Target, a GSKIP domain-containing protein from Cicadellidae: MEEDQDWDAEAVAVIKDIEPHVKDIRVSSVVPASEGICLNITTLEGQDLCVLLGPSGFSLIGNVHDNVSLDKTNQVFYETPYAFLSSVSPSYVQSFGNLLIKKLNELKESNLNELNEHE

Starting binder, a nanobody (VHH): EVQLVESGGGLVQPGGSLRLSCAASGFTDDDGHHSWVRQAPGKGLEWVATIWNVYLFTDYVDSVKGRFTISRDNAKKSLYLQMNSLRAEDTAVYYCARSDLSPYSHGYRGQGTLVTVSS

Structure prediction before any mutation:
């Protein structure tokens, strides 16, 4: 079966989605030991990170560009780049409370007769 | 299936303490941050506190700093809010809440737990 993953295409999609929310993002020169592709990110705070995008999602692998500097023990995987940014970049969530309230109010405006528990 | 279930609310005198709990299920590999929000009678939602798991940051709305402590038990996958020195203006329904702040997804919250601070 050809479950080919085009990680270059996946990286392009992620870069497009989050580049407005960071100072810099691009493909890293790091070649992962497993399936996936590595990205360099500079957060709005100016923090440099190296991230693995793989089958399990996003994982922080380094606190500098182009380098695996973090221990894989207790590695955390994020399903989306937004979950990752929310975890590592306070400036991404500088108005975090307002954004969270807005997202929760959108739930009310969808009006499935109140909370999602009805479903 | 995503579920957030709050507990621990009740009636308490000013100056008293309560500890709220939140049980979360249906969230896998997307555990970047956890929040408490509240809604006072006749008011809109207000953000109260967030804990970011990766760096163990916490932040609070100014009105509760020094009185409330957000924490998490990783083994139990539970979120807590310790509320001390309670005041009448803390009366509200308290919700645990999550969002990855993606433009493509909504926020999640539970049914809430009522805290009443009254003489």
């Amino acid at each position: 079966m050809e479950e080919d993953q085009d990680w270059d295409a996946e990286a392009v999609a992620v870069i497009k989605d989050i580049e407005p929310h960071v100072k810099d993002i691009r493909v890293s020169s790091v070649v992962p030991a497993s399936e996936g592709i590595c990205l360099n990110i500079t957060t709005l705070e100016g923090q440099d990170l190296c991230v693995l995008l793989g089958p399990s999602g996003f994982s922080l692998i380094g606190n500098v560009h182009d380098n695996v500097s973090l221990d894989k023990t207790n590695q955390v995987f994020y399903e989306t780049p937004y979950a990752f940014l929310s975890s590592v970049s306070p400036s991404y969530v500088q108005s975090f409370g307002n954004l969270l309230i807005k997202k929760l109010n959108e739930l009310k405006e969808s009006n499935l007769n109140e909370l999602n528990e009805h479903e | 299936e995503v579920q957030l279930v709050e507990s621990g609310g009740g009636l308490v005198q000013p100056g008293g303490s309560l500890r709220l709990s939140c049980a979360a299920s249906g969230f896998t590999d997307d555990d970047g941050h956890h929040s408490w929000v509240r809604q006072a009678p006749g008011k809109g939602l207000e953000w109260v506190a967030t804990i970011w798991n990766v760096y163990l940051f916490t932040d609070y709305v100014d009105s509760v700093k020094g009185r409330f402590t957000i924490s998490r038990d990783n083994a139990k996958k539970s979120l807590y809010l310790q509320m001390n020195s309670l005041r009448a203006e803390d009366t509200a329904v308290y919700y645990c809440a999550r969002s990855d702040l993606s433009p493509y997804s909504h926020g999640y919250r539970g049914q809430g737990t009522l805290v009443t601070v009254s003489s």

The site is largely helical. The binder's His33, Thr50 and Trp52 gather around target Phe96, while Leu101 in CDR3 touches target Phe96, Leu99 and Leu100. Framework residues Val37, Leu45 and Trp47 cover target Gly97, Ile101 and Leu104, and the CDR3 backbone hydrogen-bonds to target Lys103. Numbering runs sequentially along each chain and follows no antibody scheme.

Every structure and every effect on binding described here comes from computation, not experiment. Each mutant is built on, and compared with, the best design so far, called the template.

## Mutant 1

Changing serine 99 to aspartate and aspartate 100 to glycine leaves the prediction about level. The binder's new Asp99 forms a salt bridge with target Lys103 and rests against Phe96 and Leu100, where serine only grazed the surface. The pose shifts, however, and binder Leu101 leaves target Phe96 and Leu99, so gains and losses may cancel. The starting design remains the template.

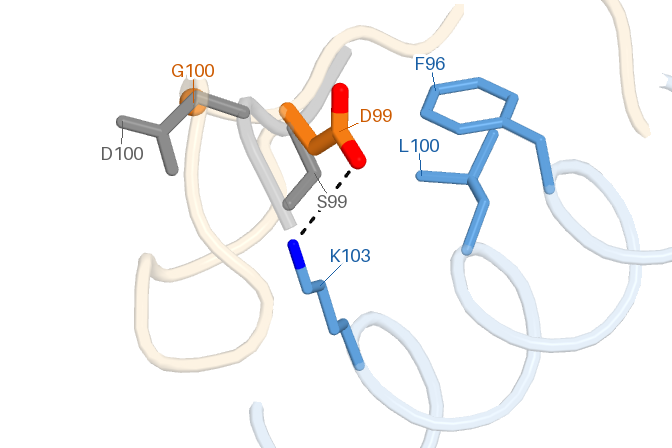
Serine 99 to aspartate and aspartate 100 to glycine, with old side chains gray, new ones orange, and target Phe96, Leu100 and Lys103 blue. Each close-up shows one of several predicted models, with close polar atoms joined by dashes; the text counts only contacts that most of the models share.

## Mutant 2

With tryptophan 52 to tyrosine and leucine 101 to glycine, the binder outperforms the template in silico. Tyr52 in CDR2 keeps target Phe96 and also reaches Tyr82. Gly101 gives up leucine's hydrophobic contacts for a backbone hydrogen bond to target His21. The binder resettles, bringing its Phe57 against target Ser86 and its Pro103 against Leu99, while its Ser105 adds a hydrogen bond to Lys103. A more flexible CDR3 may allow this, but neither substitution is tested alone. Both carry forward.

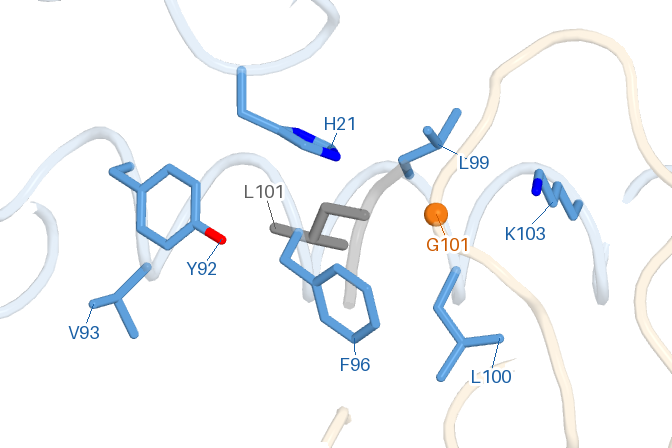
Leucine 101 to glycine, with target residues including His21, Phe96 and Leu99.

## Mutant 3

Histidine 33 to threonine with tyrosine 52 to phenylalanine comes out far behind in the prediction. Both original side chains touch target Phe96, and the mutant has no reliable pose. Removing a ring and a hydroxyl together may undermine this aromatic cluster.

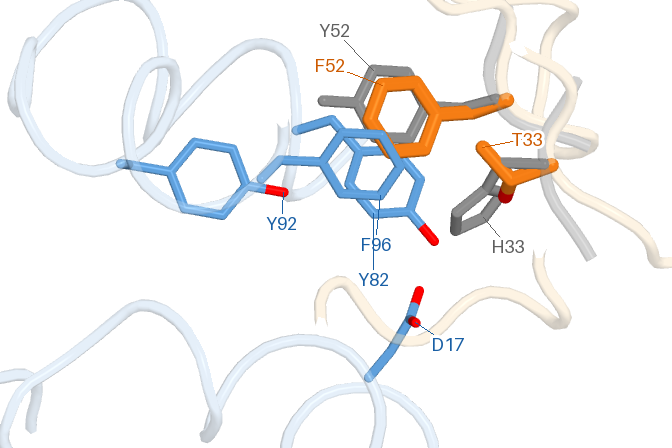
The substitutions at 33 and 52, overlaid on the template pose near target Tyr82, Tyr92 and Phe96.

## Mutant 4

Tyrosine 104 to methionine underperforms in silico. Neither side chain holds a steady contact with the target, but neighbouring Ser102 and Ser105 lose hydrogen bonds to target Lys103, and binder Pro103 leaves target Leu99. The cost looks indirect, perhaps through the shape of this version of CDR3.

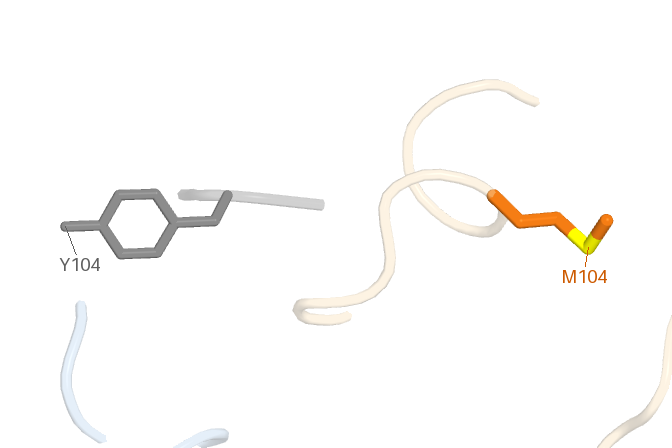
Tyrosine 104 to methionine, with no target residue near enough to draw.

## Mutant 5

Serine 35 to arginine, tyrosine 55 to phenylalanine, phenylalanine 57 to tyrosine and aspartate 59 to tyrosine together put the binder far behind in the prediction. It cannot be placed with confidence. In the template, Asp59 hydrogen-bonds to target Ser86, and Ser35 lies at the edge of target Phe96 and Leu100. Losing that bond or putting a long, charged arginine beside nonpolar groups could each do harm.

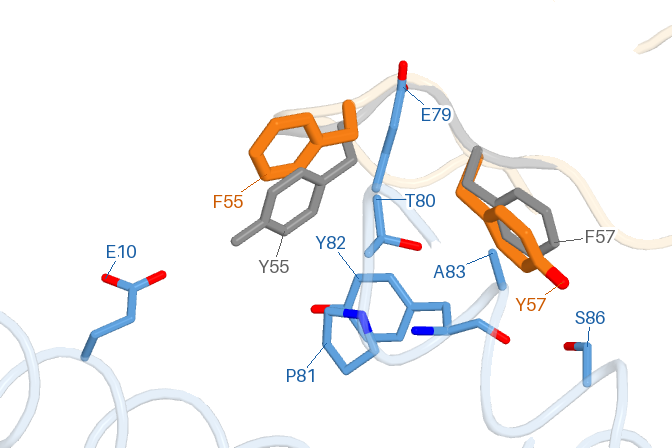
The substitutions at 55 and 57, overlaid on the template pose near target Glu79, Tyr82 and Ser86.

## Mutant 6

On its own, phenylalanine 57 to histidine underperforms the template in silico. This CDR2 position keeps target Ala83 and Ser86, gains a hydrogen bond to Ser86 and loses its contact with Tyr82. The contacts alone do not explain why the trade is unfavourable.

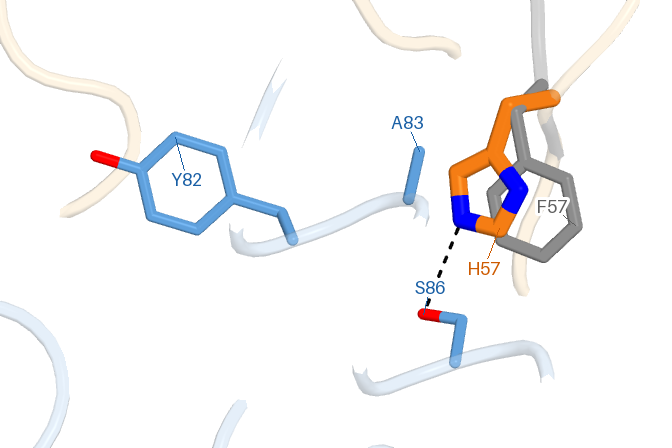
Phenylalanine 57 to histidine beside target Tyr82, Ala83 and Ser86.

## Mutant 7

This mutant combines serine 35 to lysine, tyrosine 52 to tryptophan, aspartate 100 to glycine and glycine 107 to glutamine, and it underperforms by a wide margin in silico. No dependable pose emerges. The template's salt bridge from Asp100 to target Lys103 can no longer form, and position 35 again brings a charge toward a hydrophobic patch. Either may contribute.

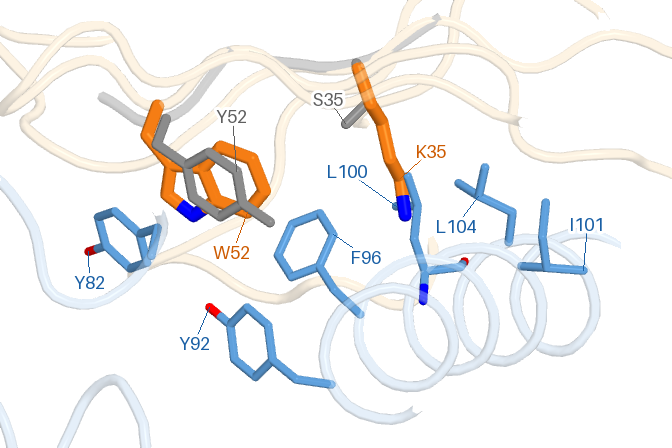
The substitutions at 35 and 52, overlaid on the template pose near target Tyr82, Phe96 and Leu100.

## Mutant 8

Serine 102 to alanine comes out behind in the prediction. The pose shifts, and this CDR3 residue exchanges its backbone hydrogen bond to target Lys103 for contact with Pro20. Binder Pro103 leaves target Leu99, and binder Ser105 loses a bond to Lys103. In this loop, a small nonpolar contact seems poor compensation.

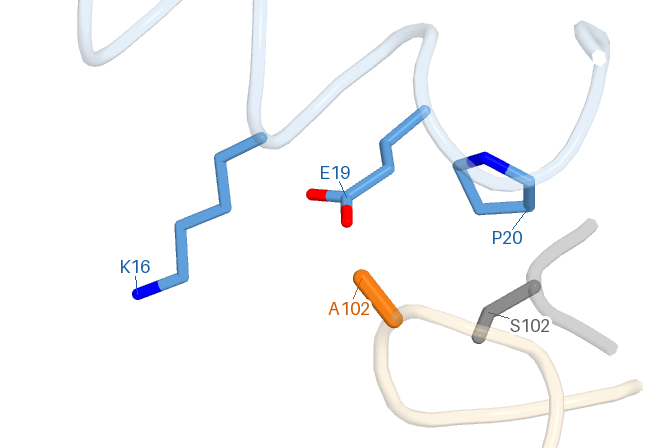
Serine 102 to alanine near target Lys16, Glu19 and Pro20.

## Mutant 9

The prediction puts tyrosine 55 to isoleucine behind the template. Tyr55 in CDR2 has no steady partner on the target, yet the mutant's placement becomes uncertain. The contacts offer no explanation.

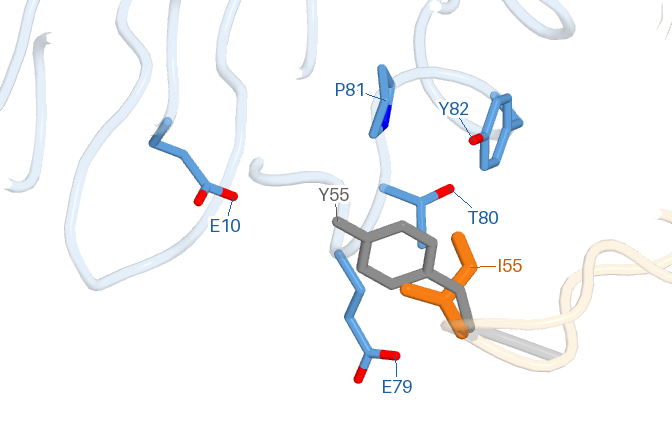
Tyrosine 55 to isoleucine, overlaid on the template pose near target Glu79, Thr80 and Pro81.

## Mutant 10

Changing tyrosine 108 to phenylalanine underperforms in silico. The binder's Tyr108 only brushes target Leu104, but without its hydroxyl no reliable pose is found. That group may support CDR3 itself, though the interface contacts cannot show this.

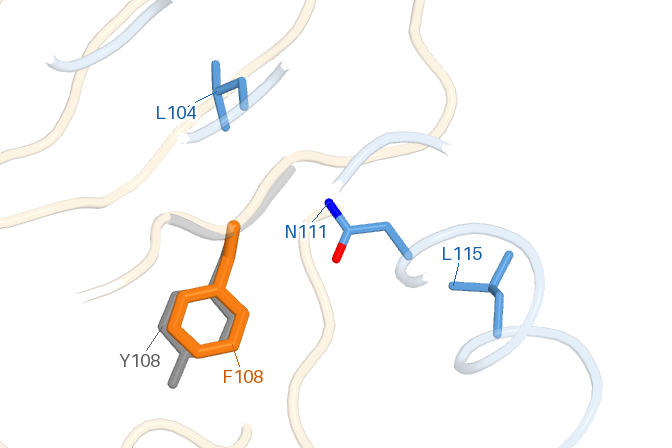
Tyrosine 108 to phenylalanine with target Leu104, Asn111 and Leu115.

## Mutant 11

Serine 35 to alanine, phenylalanine 57 to methionine, serine 102 to threonine and serine 105 to valine come out far behind in the prediction. The pose is unresolved. Valine cannot make the side-chain hydrogen bond that binder Ser105 offers target Lys103, and methionine removes the ring lying against target Tyr82. Both are plausible costs, but neither is isolated.

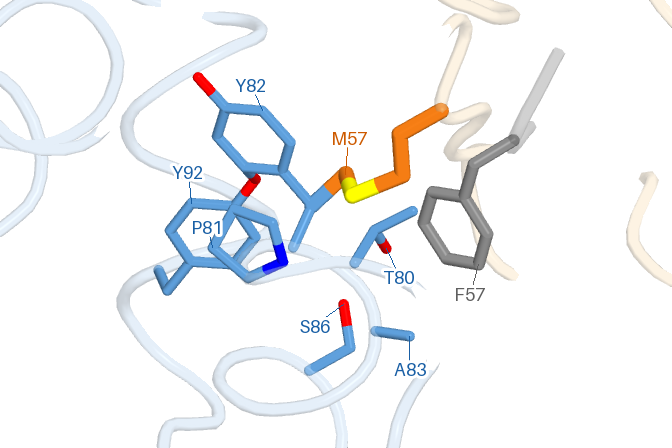
Phenylalanine 57 to methionine, with target residues including Tyr82, Ala83 and Ser86.

## Mutant 12

With serine 99 to leucine, the binder underperforms in silico. Leucine replaces a hydrogen bond to target Lys103 with packing against target Phe96, Leu99, Leu100 and Lys103. As the pose moves, binder Tyr104 reaches target Asp17 and Leu99, but binder Ser102 and Ser105 lose bonds to Lys103, and Pro103 loses its packing on target Leu99. The added hydrophobic contact apparently does not repay the disturbance to CDR3.

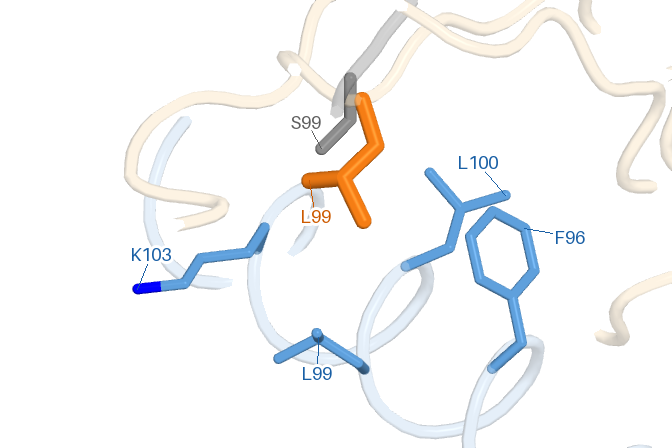
Serine 99 to leucine among target Phe96, Leu99, Leu100 and Lys103.

## Mutant 13

Combining serine 35 to glycine, aspartate 59 to tyrosine, serine 99 to threonine and serine 102 to methionine leaves the binder far behind in the prediction. There is no trustworthy pose to inspect. The template's Asp59 bonds to target Ser86, and its Ser99 and Ser102 to target Lys103, so polar anchors on both CDR2 and CDR3 may be disrupted at once.

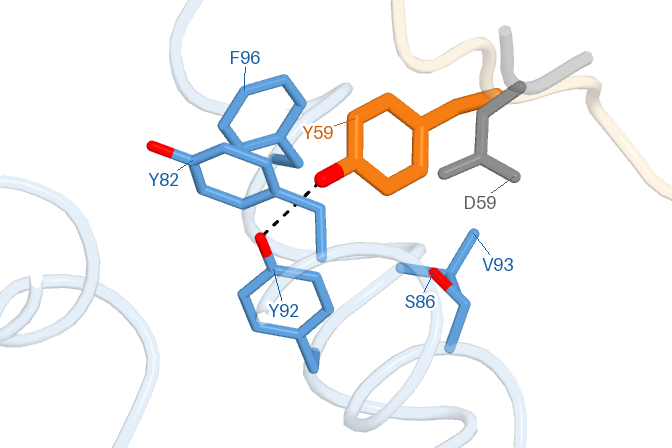
Aspartate 59 to tyrosine, with target residues including Ser86, Tyr92 and Val93.

## Mutant 14

Tyrosine 55 to serine, serine 102 to alanine, tyrosine 104 to methionine and glycine 107 to leucine together come out far ahead in the prediction. In a shifted pose, binder Met104 lies across target Phe96, Leu99, Leu100 and Lys103, where tyrosine had no steady contact. Binder Leu107 fills in against target Leu100, Lys103 and Leu104, on a helix that glycine only skimmed. The binder's Ala102 moves from target Lys103 to Lys16 and Asp17, and its Ser55 finds Glu79. Binder His33 and Tyr52 also gain hydrogen bonds to target Tyr82 and Tyr92, respectively.

Ala102 and Met104 each underperform alone, so their effect depends on the accompanying substitutions. A likely reading is that the rearranged CDR3 now buries enough hydrophobic surface to outweigh its lost bonds to target Lys103. All four carry forward.

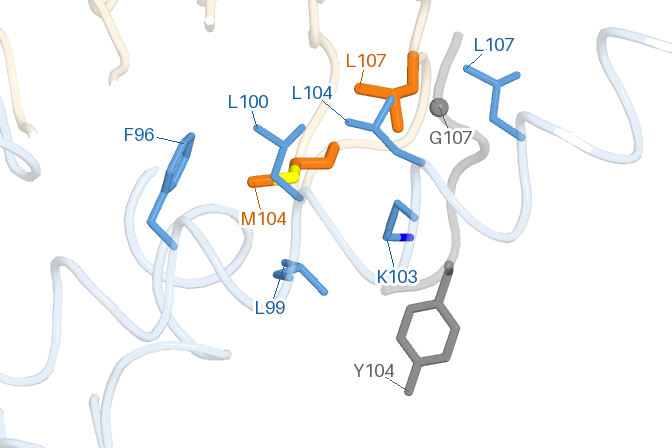
Glycine 107 to leucine and tyrosine 104 to methionine along target Phe96, Leu99, Leu100, Lys103, Leu104 and Leu107.

## Mutant 15

Histidine 33 to threonine, tyrosine 52 to phenylalanine, leucine 56 to glycine and phenylalanine 57 to histidine greatly underperform the new template in silico. Binder Thr33 loses target Tyr82 and scarcely reaches Phe96. Binder Phe52 keeps target Tyr82 and Phe96 but loses both packing and bonding to Tyr92. His57 also lets go of target Tyr82, while position 56 has no steady contact either way. The same substitutions at 33 and 52 fare badly in mutant 3, making that pair the likely cause.

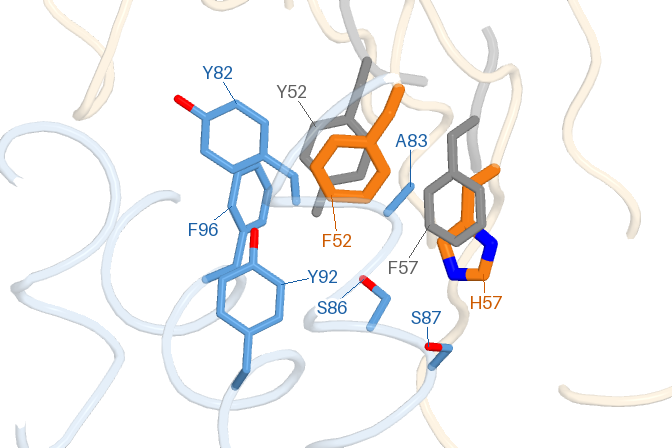
The substitutions at 52 and 57 near target Tyr82, Ser86, Tyr92 and Phe96.

## Mutant 16

Phenylalanine 57 to histidine, alone on the current template, outperforms it in silico and is kept. As in mutant 6, histidine retains target Ala83 and Ser86 and trades Tyr82 packing for a hydrogen bond to Ser86. This time binder Val54 also gains contact with target Glu79. The trade may be cheaper now that binder His33 bonds to target Tyr82.

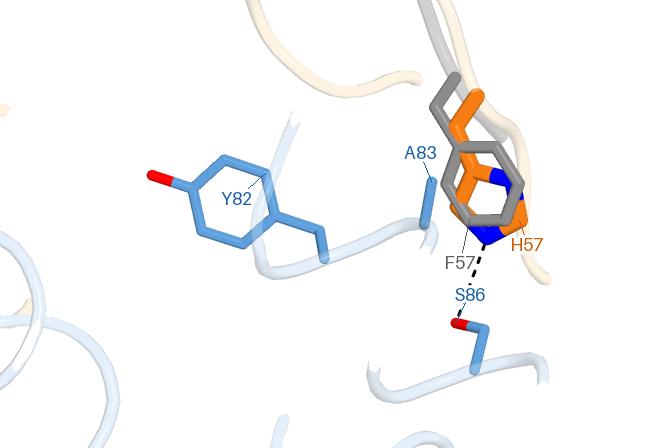
Phenylalanine 57 to histidine with target Tyr82, Ala83 and Ser86.

## What the predictions favor

Mutant 16 is the best design overall, far ahead of the start in the prediction and with a confidently modelled interface: EVQLVESGGGLVQPGGSLRLSCAASGFTDDDGHHSWVRQAPGKGLEWVATIYNVSLHTDYVDSVKGRFTISRDNAKKSLYLQMNSLRAEDTAVYYCARSDGAPMSHLYRGQGTLVTVSS

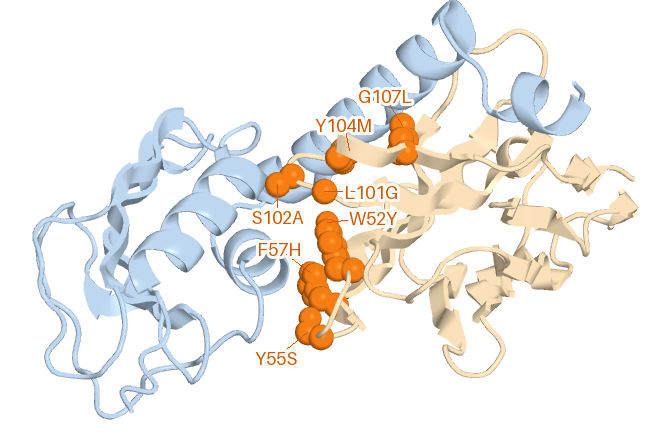
The final complex, with the target pale blue, the binder pale orange and side chains that differ from the start as orange spheres.

The predictions favor nonpolar cover along the target helix from Phe96 to Leu104. The binder supplies it with flexible, hydrophobic Met104 and Leu107 in CDR3, backed by framework Val37, Leu45 and Trp47. Its small Ala102 and Pro103 extend the contact to target Lys16, Asp17 and Pro20.

Around target Tyr82, Tyr92 and Phe96, the preference is for rings that both pack and hydrogen-bond, as binder His33 and Tyr52 do. Target Ser86 takes polar partners in binder His57 and Asp59, while binder Val54 and Ser55 rest against target Glu79.

The predictions argue against removing the polar groups at binder positions 33 and 52 together, and against giving up bonds to target Lys103 without a broader repacking of CDR3. Replacing binder Ser35 or Asp59 also looks risky, although both are changed only in combinations. Positions 57, 102 and 104 show that a substitution that falls behind on one template can be worth retesting once its neighbours change.